The chemical problem at this site was how to cover a greasy patch of leucine and phenylalanine side chains while accommodating the glutamates and arginines around it. The target was aryl-sulfate sulfotransferase from Oecophyllibacter saccharovorans, possibly just one domain, and the binder was a 93-residue minibinder. All structures and binding effects here were computed, not measured.

Target sequence: MNSLPTTSSGLRKRSISLSGHRTSIALEPEFWAVLEEMAQHQQQALAALVTSLDRQRLPTQPLSSLLRLAALRHLRAQQLPSEQLS

Starting binder: HSESRRELFERLMERFLKDPFEYLLSQLRANKGSSKEAWKRIIKGFVEEVRELAEISPEAYEAVRDYLRRFRKKLRAALTEGQWRLYREAASS

Here is the predicted structure of the unmutated complex.
């Protein structure tokens, strides 16, 4: 429960393996928490979620921006009544 | 229940907008002597990123437009004339 490195500017860095290459990503703790929640919802490890999202990334889009947007989309979707009916 | 997730969304959205905007400014300042192609890439990346945010919800769309309008003067002051022209072209498309 202590695998996350301490941030230096309020950002939390994590080393994520993407297709066999380690990539260092820095995001605010709240964004990481949402991404972890998203991964759990999809029954995936966080690294697998990040890899899946990276495959859909726009050519000019930084990975950190992609992940922040994914977290925002997840939060927006949670405001919809998806667990109720069809 | 919807209040806390909605409030979190709004807070993170505002935080998101500030970061890519400040990044855009820093990149264009650092690249004043660079080619038009370098400027286009930096600006296009920013525009595409905020467009993706604007498409998440009507509230996100309004936040993007509000933010960019509020900080237009700061952006213009930071850019060369050529960079500003490229930004306007990208933002209008």
């Amino acid at each position: 429960m202590n695998s996350l490195p301490t941030t230096s500017s309020g950002l939390r860095k994590r080393s994520i393996s993407l297709s066999g290459h380690r990539t260092s990503i820095a995001l605010e703790p709240e964004f990481w928490a949402v991404l972890e929640e998203m991964a759990q919802h999809q029954q995936q490890a966080l690294a697998a979620l990040v890899t899946s999202l990276d495959r859909q990334r726009l050519p000019t889009q930084p990975l950190s921006s992609l992940l922040r947007l994914a977290a925002l989309r997840h939060l927006r979707a949670q405001q919809l009544p998806s667990e109720q009916l069809s | 229940h919807s209040e806390s997730r909605r409030e979190l969304f709004e807070r993170l959205m505002e935080r998101f907008l500030k970061d890519p905007f400040e990044y855009l400014l820093s990149q264009l300042r650092a690249n004043k002597g660079s080619s038009k192609e370098a400027w286009k890439r930096i600006i296009k990346g920013f525009v595409e990123e905020v467009r993706e945010l604007a498409e998440i919800s009507p509230e996100a769309y309004e936040a993007v437009r509000d933010y960019l309008r509020r900080f237009r003067k700061k952006l213009r002051a930071a850019l060369t004339e050529g960079q500003w022209r490229l930004y306007r072209e990208a933002a209008s498309s």

The binder's first helix laid Leu8, Phe9, Leu12 and Phe16 across target Phe31, Leu69, Leu72 and Leu75, while its second helix reached target Thr60, Arg73 and Arg76. Each round mutated the parent, meaning the best binder so far.

## Round 1

With p.Leu12Ile + p.Met13Trp engineered in, the target was predicted to find the binder a far looser partner. In the parent's first helix, Leu12 rested against target Glu30 and Phe31, and Met13 grazed target Leu72. The variant could not be placed reliably. Branching near the backbone or a bulky indole may have spoiled the fit, and neither was kept.

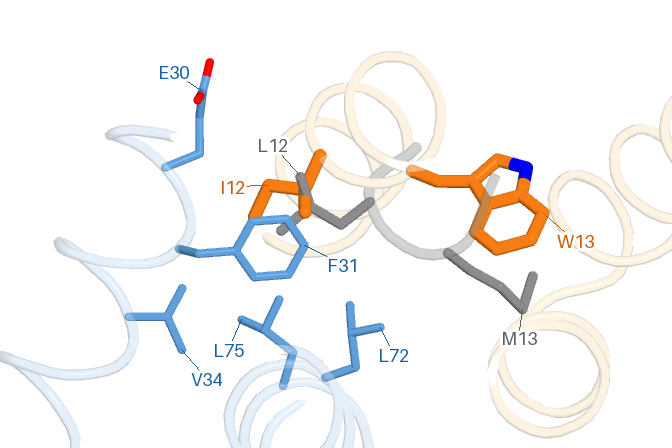
Binder p.Leu12Ile + p.Met13Trp is shown with old side chains gray, new ones orange, and target residues including Glu30, Phe31 and Leu72 blue. Dashes in these pictures mark polar contacts in a single prediction; the text follows the consensus of the predictions, so the two can differ.

## Round 2

The change was p.Leu12Phe + p.Gly45Gln, and the computed outcome was a steep decline in binding. Binder Gly45, on the second helix, had only brushed target Thr60. No dependable complex emerged, so crowding of target Phe31 by the new ring was only a guess, and the glutamine could also have contributed.

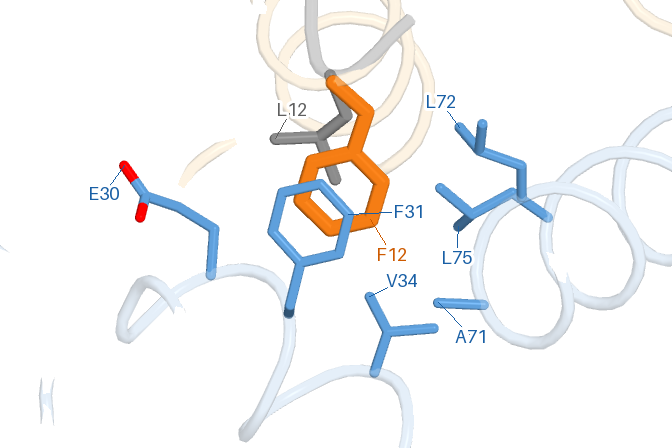
Binder p.Leu12Phe appears beside target Glu30, Phe31 and Val34.

## Round 3

With p.Tyr23Trp + p.Ile56Met, the binder was expected to bind more avidly. Tyr23, on its first helix, had lacked a steady partner, whereas Trp23 lay against target loop residues Thr60 and Pro62 and hydrogen-bonded to the Thr60 backbone. On the second helix, Met56 retained isoleucine's packing against target Leu72 and Arg73 and made a backbone hydrogen bond to target Arg76.

Binder Glu49 gained contact with target Leu69 as binder Leu53 lost it. The larger indole plausibly extended the interface, though its effect was not separated from methionine's. Both mutations entered the parent.

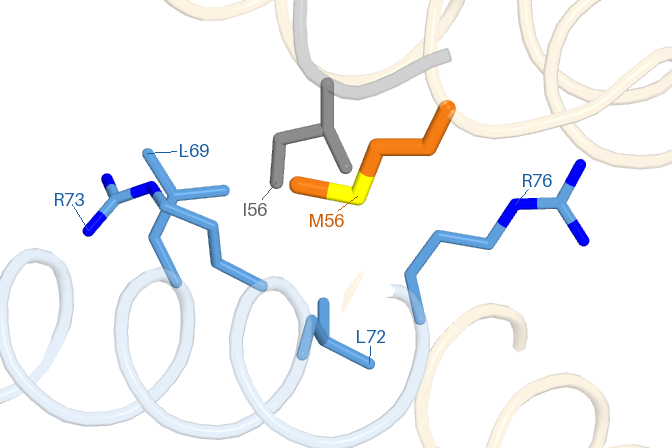
Binder p.Ile56Met is drawn with target Leu69, Leu72, Arg73 and Arg76.

## Round 4

The p.Phe9Gly + p.Met13Leu + p.Glu52Ser variant was modelled as binding far less tightly than the new parent. Binder Phe9 had covered target Leu72, Leu75 and Arg76, and binder Glu52 had paired with target Arg73. No credible pose remained. Likely costs included the missing ring, the missing charge and glycine's poor helix propensity.

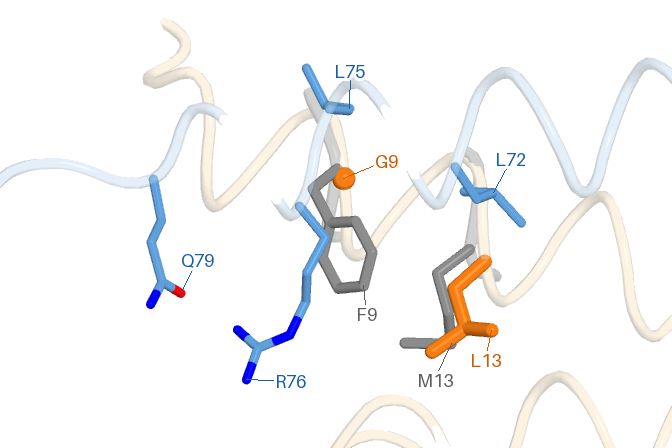
Binder p.Phe9Gly + p.Met13Leu is shown near target Leu72, Leu75 and Arg76.

## Round 5

When p.Phe9Ile + p.Leu12Phe + p.Arg15Lys was applied, predicted binding went down sharply. All three sat on the binder's first helix, where Arg15 had formed a salt bridge with target Glu28. The mutations preserved hydrophobicity and charge, yet left no trustworthy placement, suggesting that shape and reach mattered too.

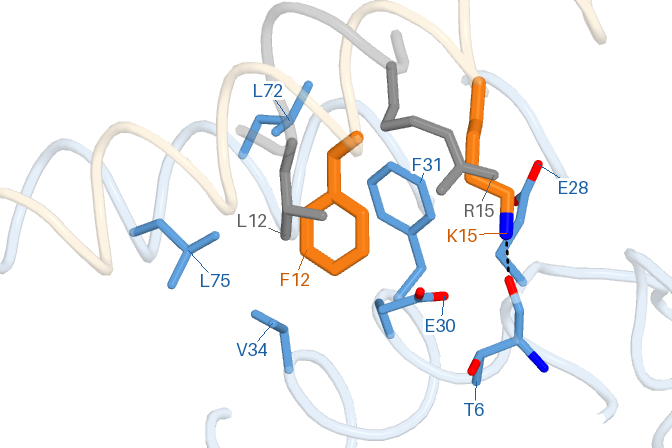
Binder p.Leu12Phe + p.Arg15Lys appears with target Glu28, Glu30 and Phe31.

## Round 6

Engineering in p.Met13Leu + p.Leu53Tyr + p.Met56Tyr gave the target a much looser predicted partner. Binder Leu13 and Tyr53 both leaned on target Leu72, which their predecessors had hardly reached. Binder Tyr56, however, traded methionine's contacts with target Leu72, Arg73 and Arg76 for packing and a hydrogen bond at target Gln79. The binder shifted, perhaps to make room for two rings, and new salt bridges to those arginines did not compensate.

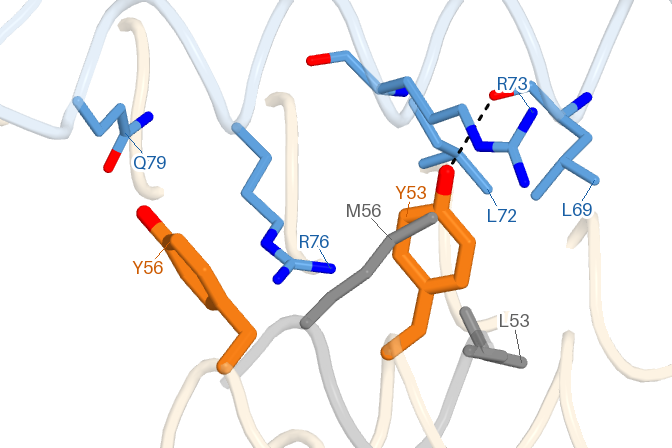
Binder p.Leu53Tyr + p.Met56Tyr is drawn beside target Leu72, Arg73, Arg76 and Gln79.

## Round 7

The binder received p.Arg5Asn + p.Arg11Val + p.Glu52Gln, and the outcome was a large computed decline. In the parent, these residues had formed salt bridges with target Glu37, Glu30 and Arg73, respectively. Binder Asn5 still hydrogen-bonded to target Gln78, and Gln52 hydrogen-bonded to target Arg73, but Val11 made no lasting contact. Binder Trp23 also lost its hydrogen bond. Neutral groups seemed poor substitutes for this set of charge pairs.

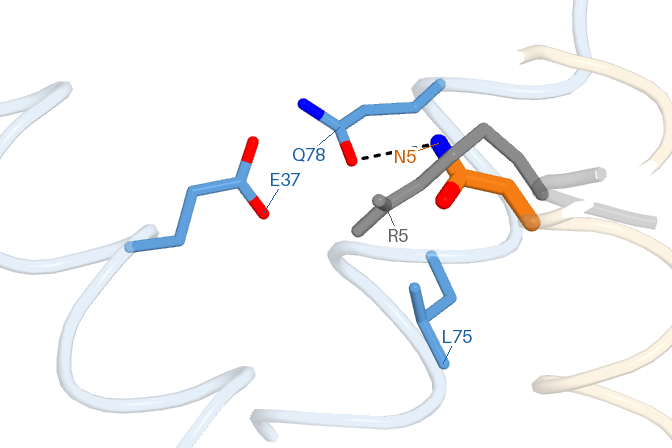
Binder p.Arg5Asn is shown with target Glu37, Leu75 and Gln78.

## Round 8

With p.Phe16Asn + p.Glu49Asp + p.Met56Asn, the binder was predicted to bind far less avidly. Its Phe16 had spanned target Ser65, Arg68, Leu69 and Leu72, with its Glu49 and Met56 helping to cover those leucines. The variant found no convincing pose, plausibly because short polar side chains are costly to bury against hydrocarbon.

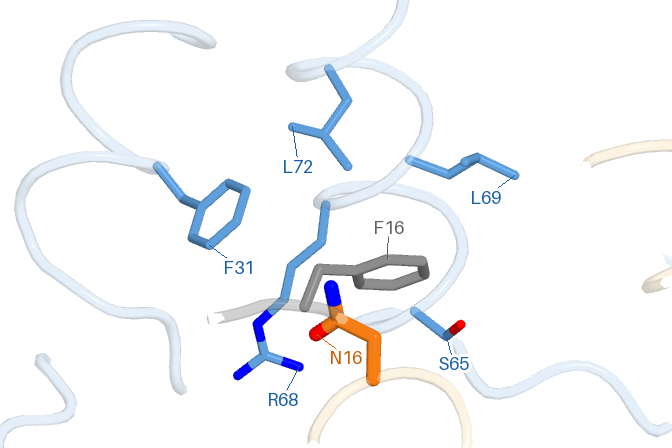
Binder p.Phe16Asn is overlaid on the parent's pose beside target Arg68, Leu69 and Leu72.

## Round 9

Taken as a whole, p.Arg5Asn + p.Phe16Leu was expected to bind much less tightly than the parent. Its contacts could not be assigned with confidence. Leucine kept binder position 16 hydrophobic but offered less surface, while asparagine removed the charge facing target Glu37. Either loss could have been responsible.

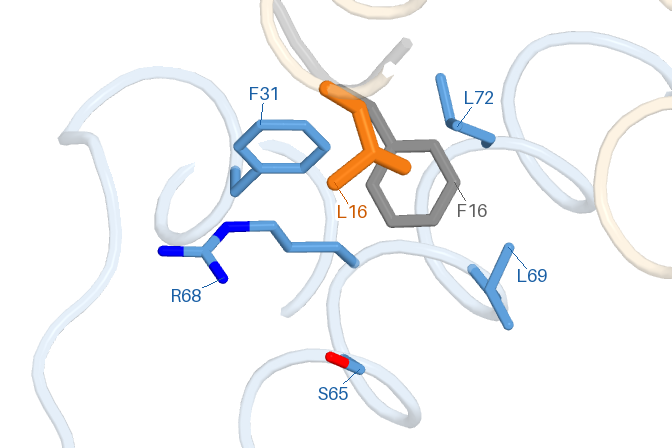
Binder p.Phe16Leu appears among target Ser65, Arg68, Leu69 and Leu72.

## Round 10

Applying p.Arg11Tyr + p.Leu12Tyr sent modelled binding far down. Both parent residues had engaged target Glu30, Arg11 through charge and Leu12 through packing. No reliable arrangement replaced this one, and adjacent phenols may have been too bulky while offering no countercharge.

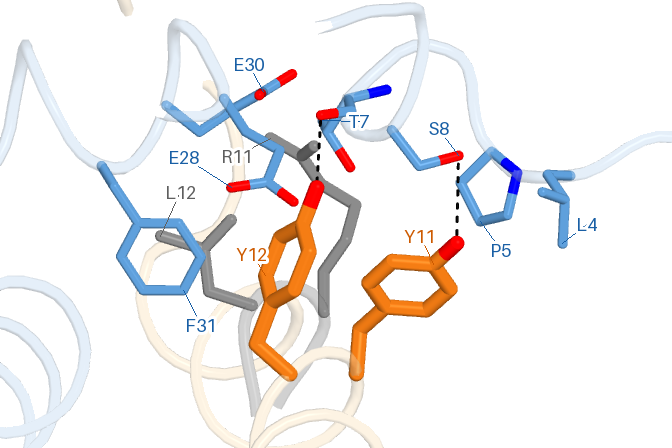
Binder p.Arg11Tyr + p.Leu12Tyr is drawn near target Glu28, Glu30 and Phe31.

## Round 11

With p.Arg6Lys + p.Arg15Glu built in, the target was expected to find the binder a looser partner. Binder Lys6, on the first helix, touched target Gln79 as arginine had. Binder Glu15 turned the salt bridge with target Glu28 into a meeting of negative charges, and binder Trp23 lost its hydrogen bond. Repulsion was the likeliest explanation, though it was not tested alone.

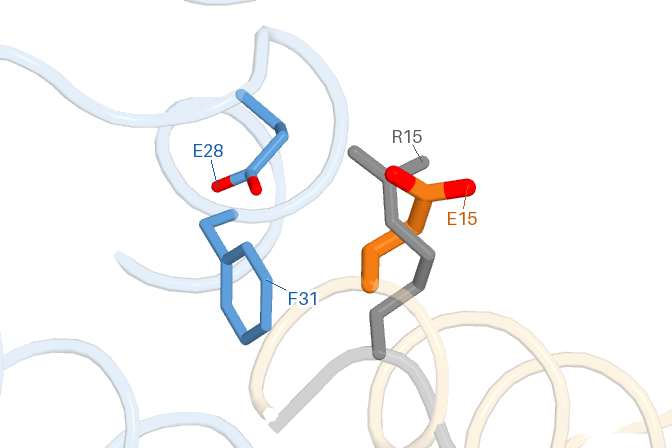
Binder p.Arg15Glu is shown beside target Glu28 and Phe31.

## Round 12

The mutations were p.Leu8Phe + p.Leu53Phe, and the predicted result was a severe decline. Binder Phe8 added target Glu30 and Val34 to leucine's contact with Leu75, and binder Phe53 settled against target Leu69 and Leu72. Binder Arg6 and Glu49 lost packing, but the contacts did not readily explain so large a drop.

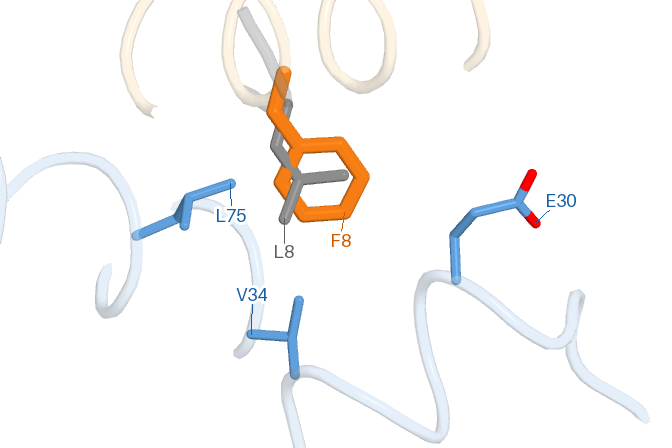
Binder p.Leu8Phe appears with target Glu30, Val34 and Leu75.

## Round 13

Carrying p.Trp23Gly + p.Ser57Asp, the binder was computed to bind far less avidly. Glycine removed the indole that had covered target Thr60 and Pro62, while binder Ser57, in a loop, had only skimmed target Arg76. The variant's placement was uncertain. Lost packing and a floppier helix were reasonable suspects.

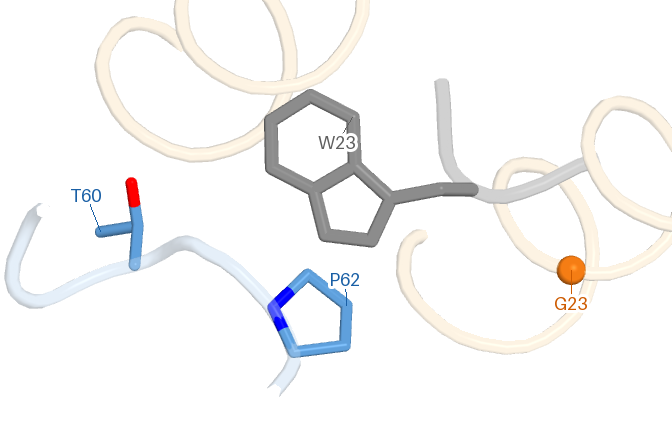
Binder p.Trp23Gly is drawn with target Thr60 and Pro62.

## Round 14

The p.Leu12Lys + p.Met13Phe + p.Phe16Leu variant was predicted to hold the target much less tightly than the parent. It gave no well-defined complex. Putting a charge beside target Phe31 and shrinking the cover over target Leu69 and Leu72 could both have hurt, and the ring at binder position 13 brought no rescue.

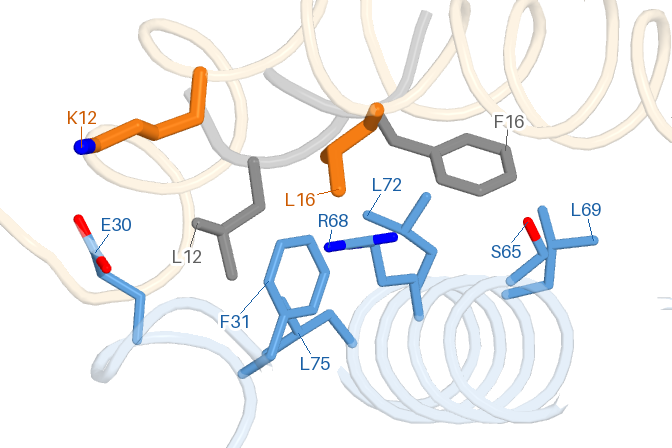
Binder p.Leu12Lys + p.Phe16Leu is shown near target Glu30, Phe31, Leu69 and Leu72.

## Round 15

Once p.Arg5Gln + p.Phe9Ala + p.Glu52Ile was applied, expected binding fell steeply. The mutations removed the charges paired with target Glu37 and Arg73, along with the ring over target Leu72 and Leu75. No secure pose was found. Alanine favors helices, so lost contacts seemed a likelier cause than helix disruption.

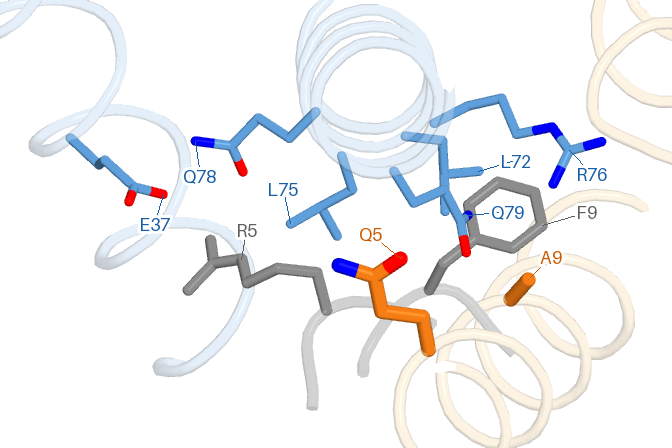
Binder p.Arg5Gln + p.Phe9Ala is overlaid on the parent's pose near target Glu37, Leu72, Leu75 and Gln78.

## Round 16

With p.Phe46Ile + p.Glu49Gln + p.Ser57Asp engineered in, the target was predicted to find the binder a tighter partner. Binder Asp57 lay against target Arg76 and formed a salt bridge that serine could not. On the second helix, Gln49 exchanged glutamate's packing on target Leu69 for a hydrogen bond to the target's Thr60 backbone. Binder position 46 had no steady target contact before or after, and binder Arg6 gained a hydrogen bond to target Gln79.

The new polar contacts probably helped, although no mutation was isolated. The result also pointed to Gly23, rather than Asp57, as the trouble in round 13. All three mutations were kept.

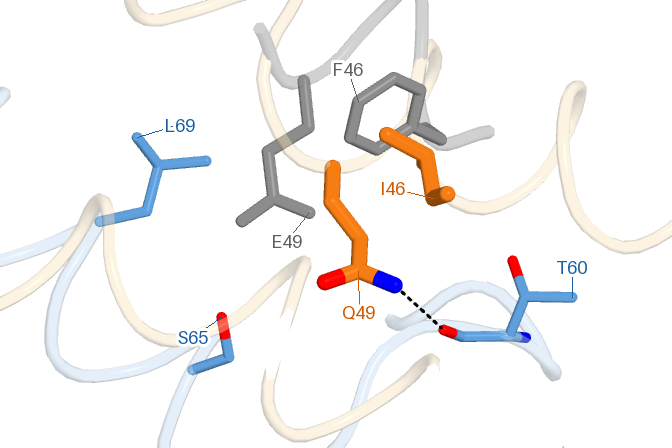
Binder p.Phe46Ile + p.Glu49Gln appears beside target Thr60, Ser65 and Leu69.

## What the predictions favored

The best design came from round 16 and carried p.Tyr23Trp + p.Phe46Ile + p.Glu49Gln + p.Ile56Met + p.Ser57Asp. Its predicted binding was far better than the starting binder's, with a confidently modelled interface.

Final binder: HSESRRELFERLMERFLKDPFEWLLSQLRANKGSSKEAWKRIIKGIVEQVRELAEMDPEAYEAVRDYLRRFRKKLRAALTEGQWRLYREAASS

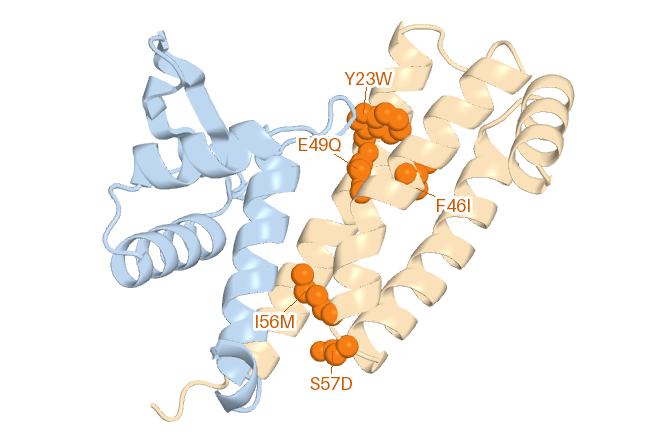
The final complex shows the target in pale blue and the binder in pale orange, with side chains changed from the start as orange spheres.

The predictions favored a closely fitted hydrophobic stripe of binder Leu8, Phe9, Leu12 and Phe16 over target Phe31, Leu69, Leu72 and Leu75. Beside it, they favored a flexible Met56 against target Leu72, with a large aromatic Trp23 and a neutral, hydrogen-bonding Gln49 at the target's Thr60 loop. Around the rim they favored opposite charges: binder Arg5, Arg11 and Arg15 against target Glu37, Glu30 and Glu28, and binder Asp19, Glu52 and Asp57 against target Arg68, Arg73 and Arg76.

They disfavored combinations that shrank binder Phe9, Phe16 or Trp23, replaced Leu12, added rings at positions 8, 13, 53 or 56, or neutralized or reversed the rim's paired charges. Every round changed several residues at once, so these preferences were firmer as a pattern than at any single position.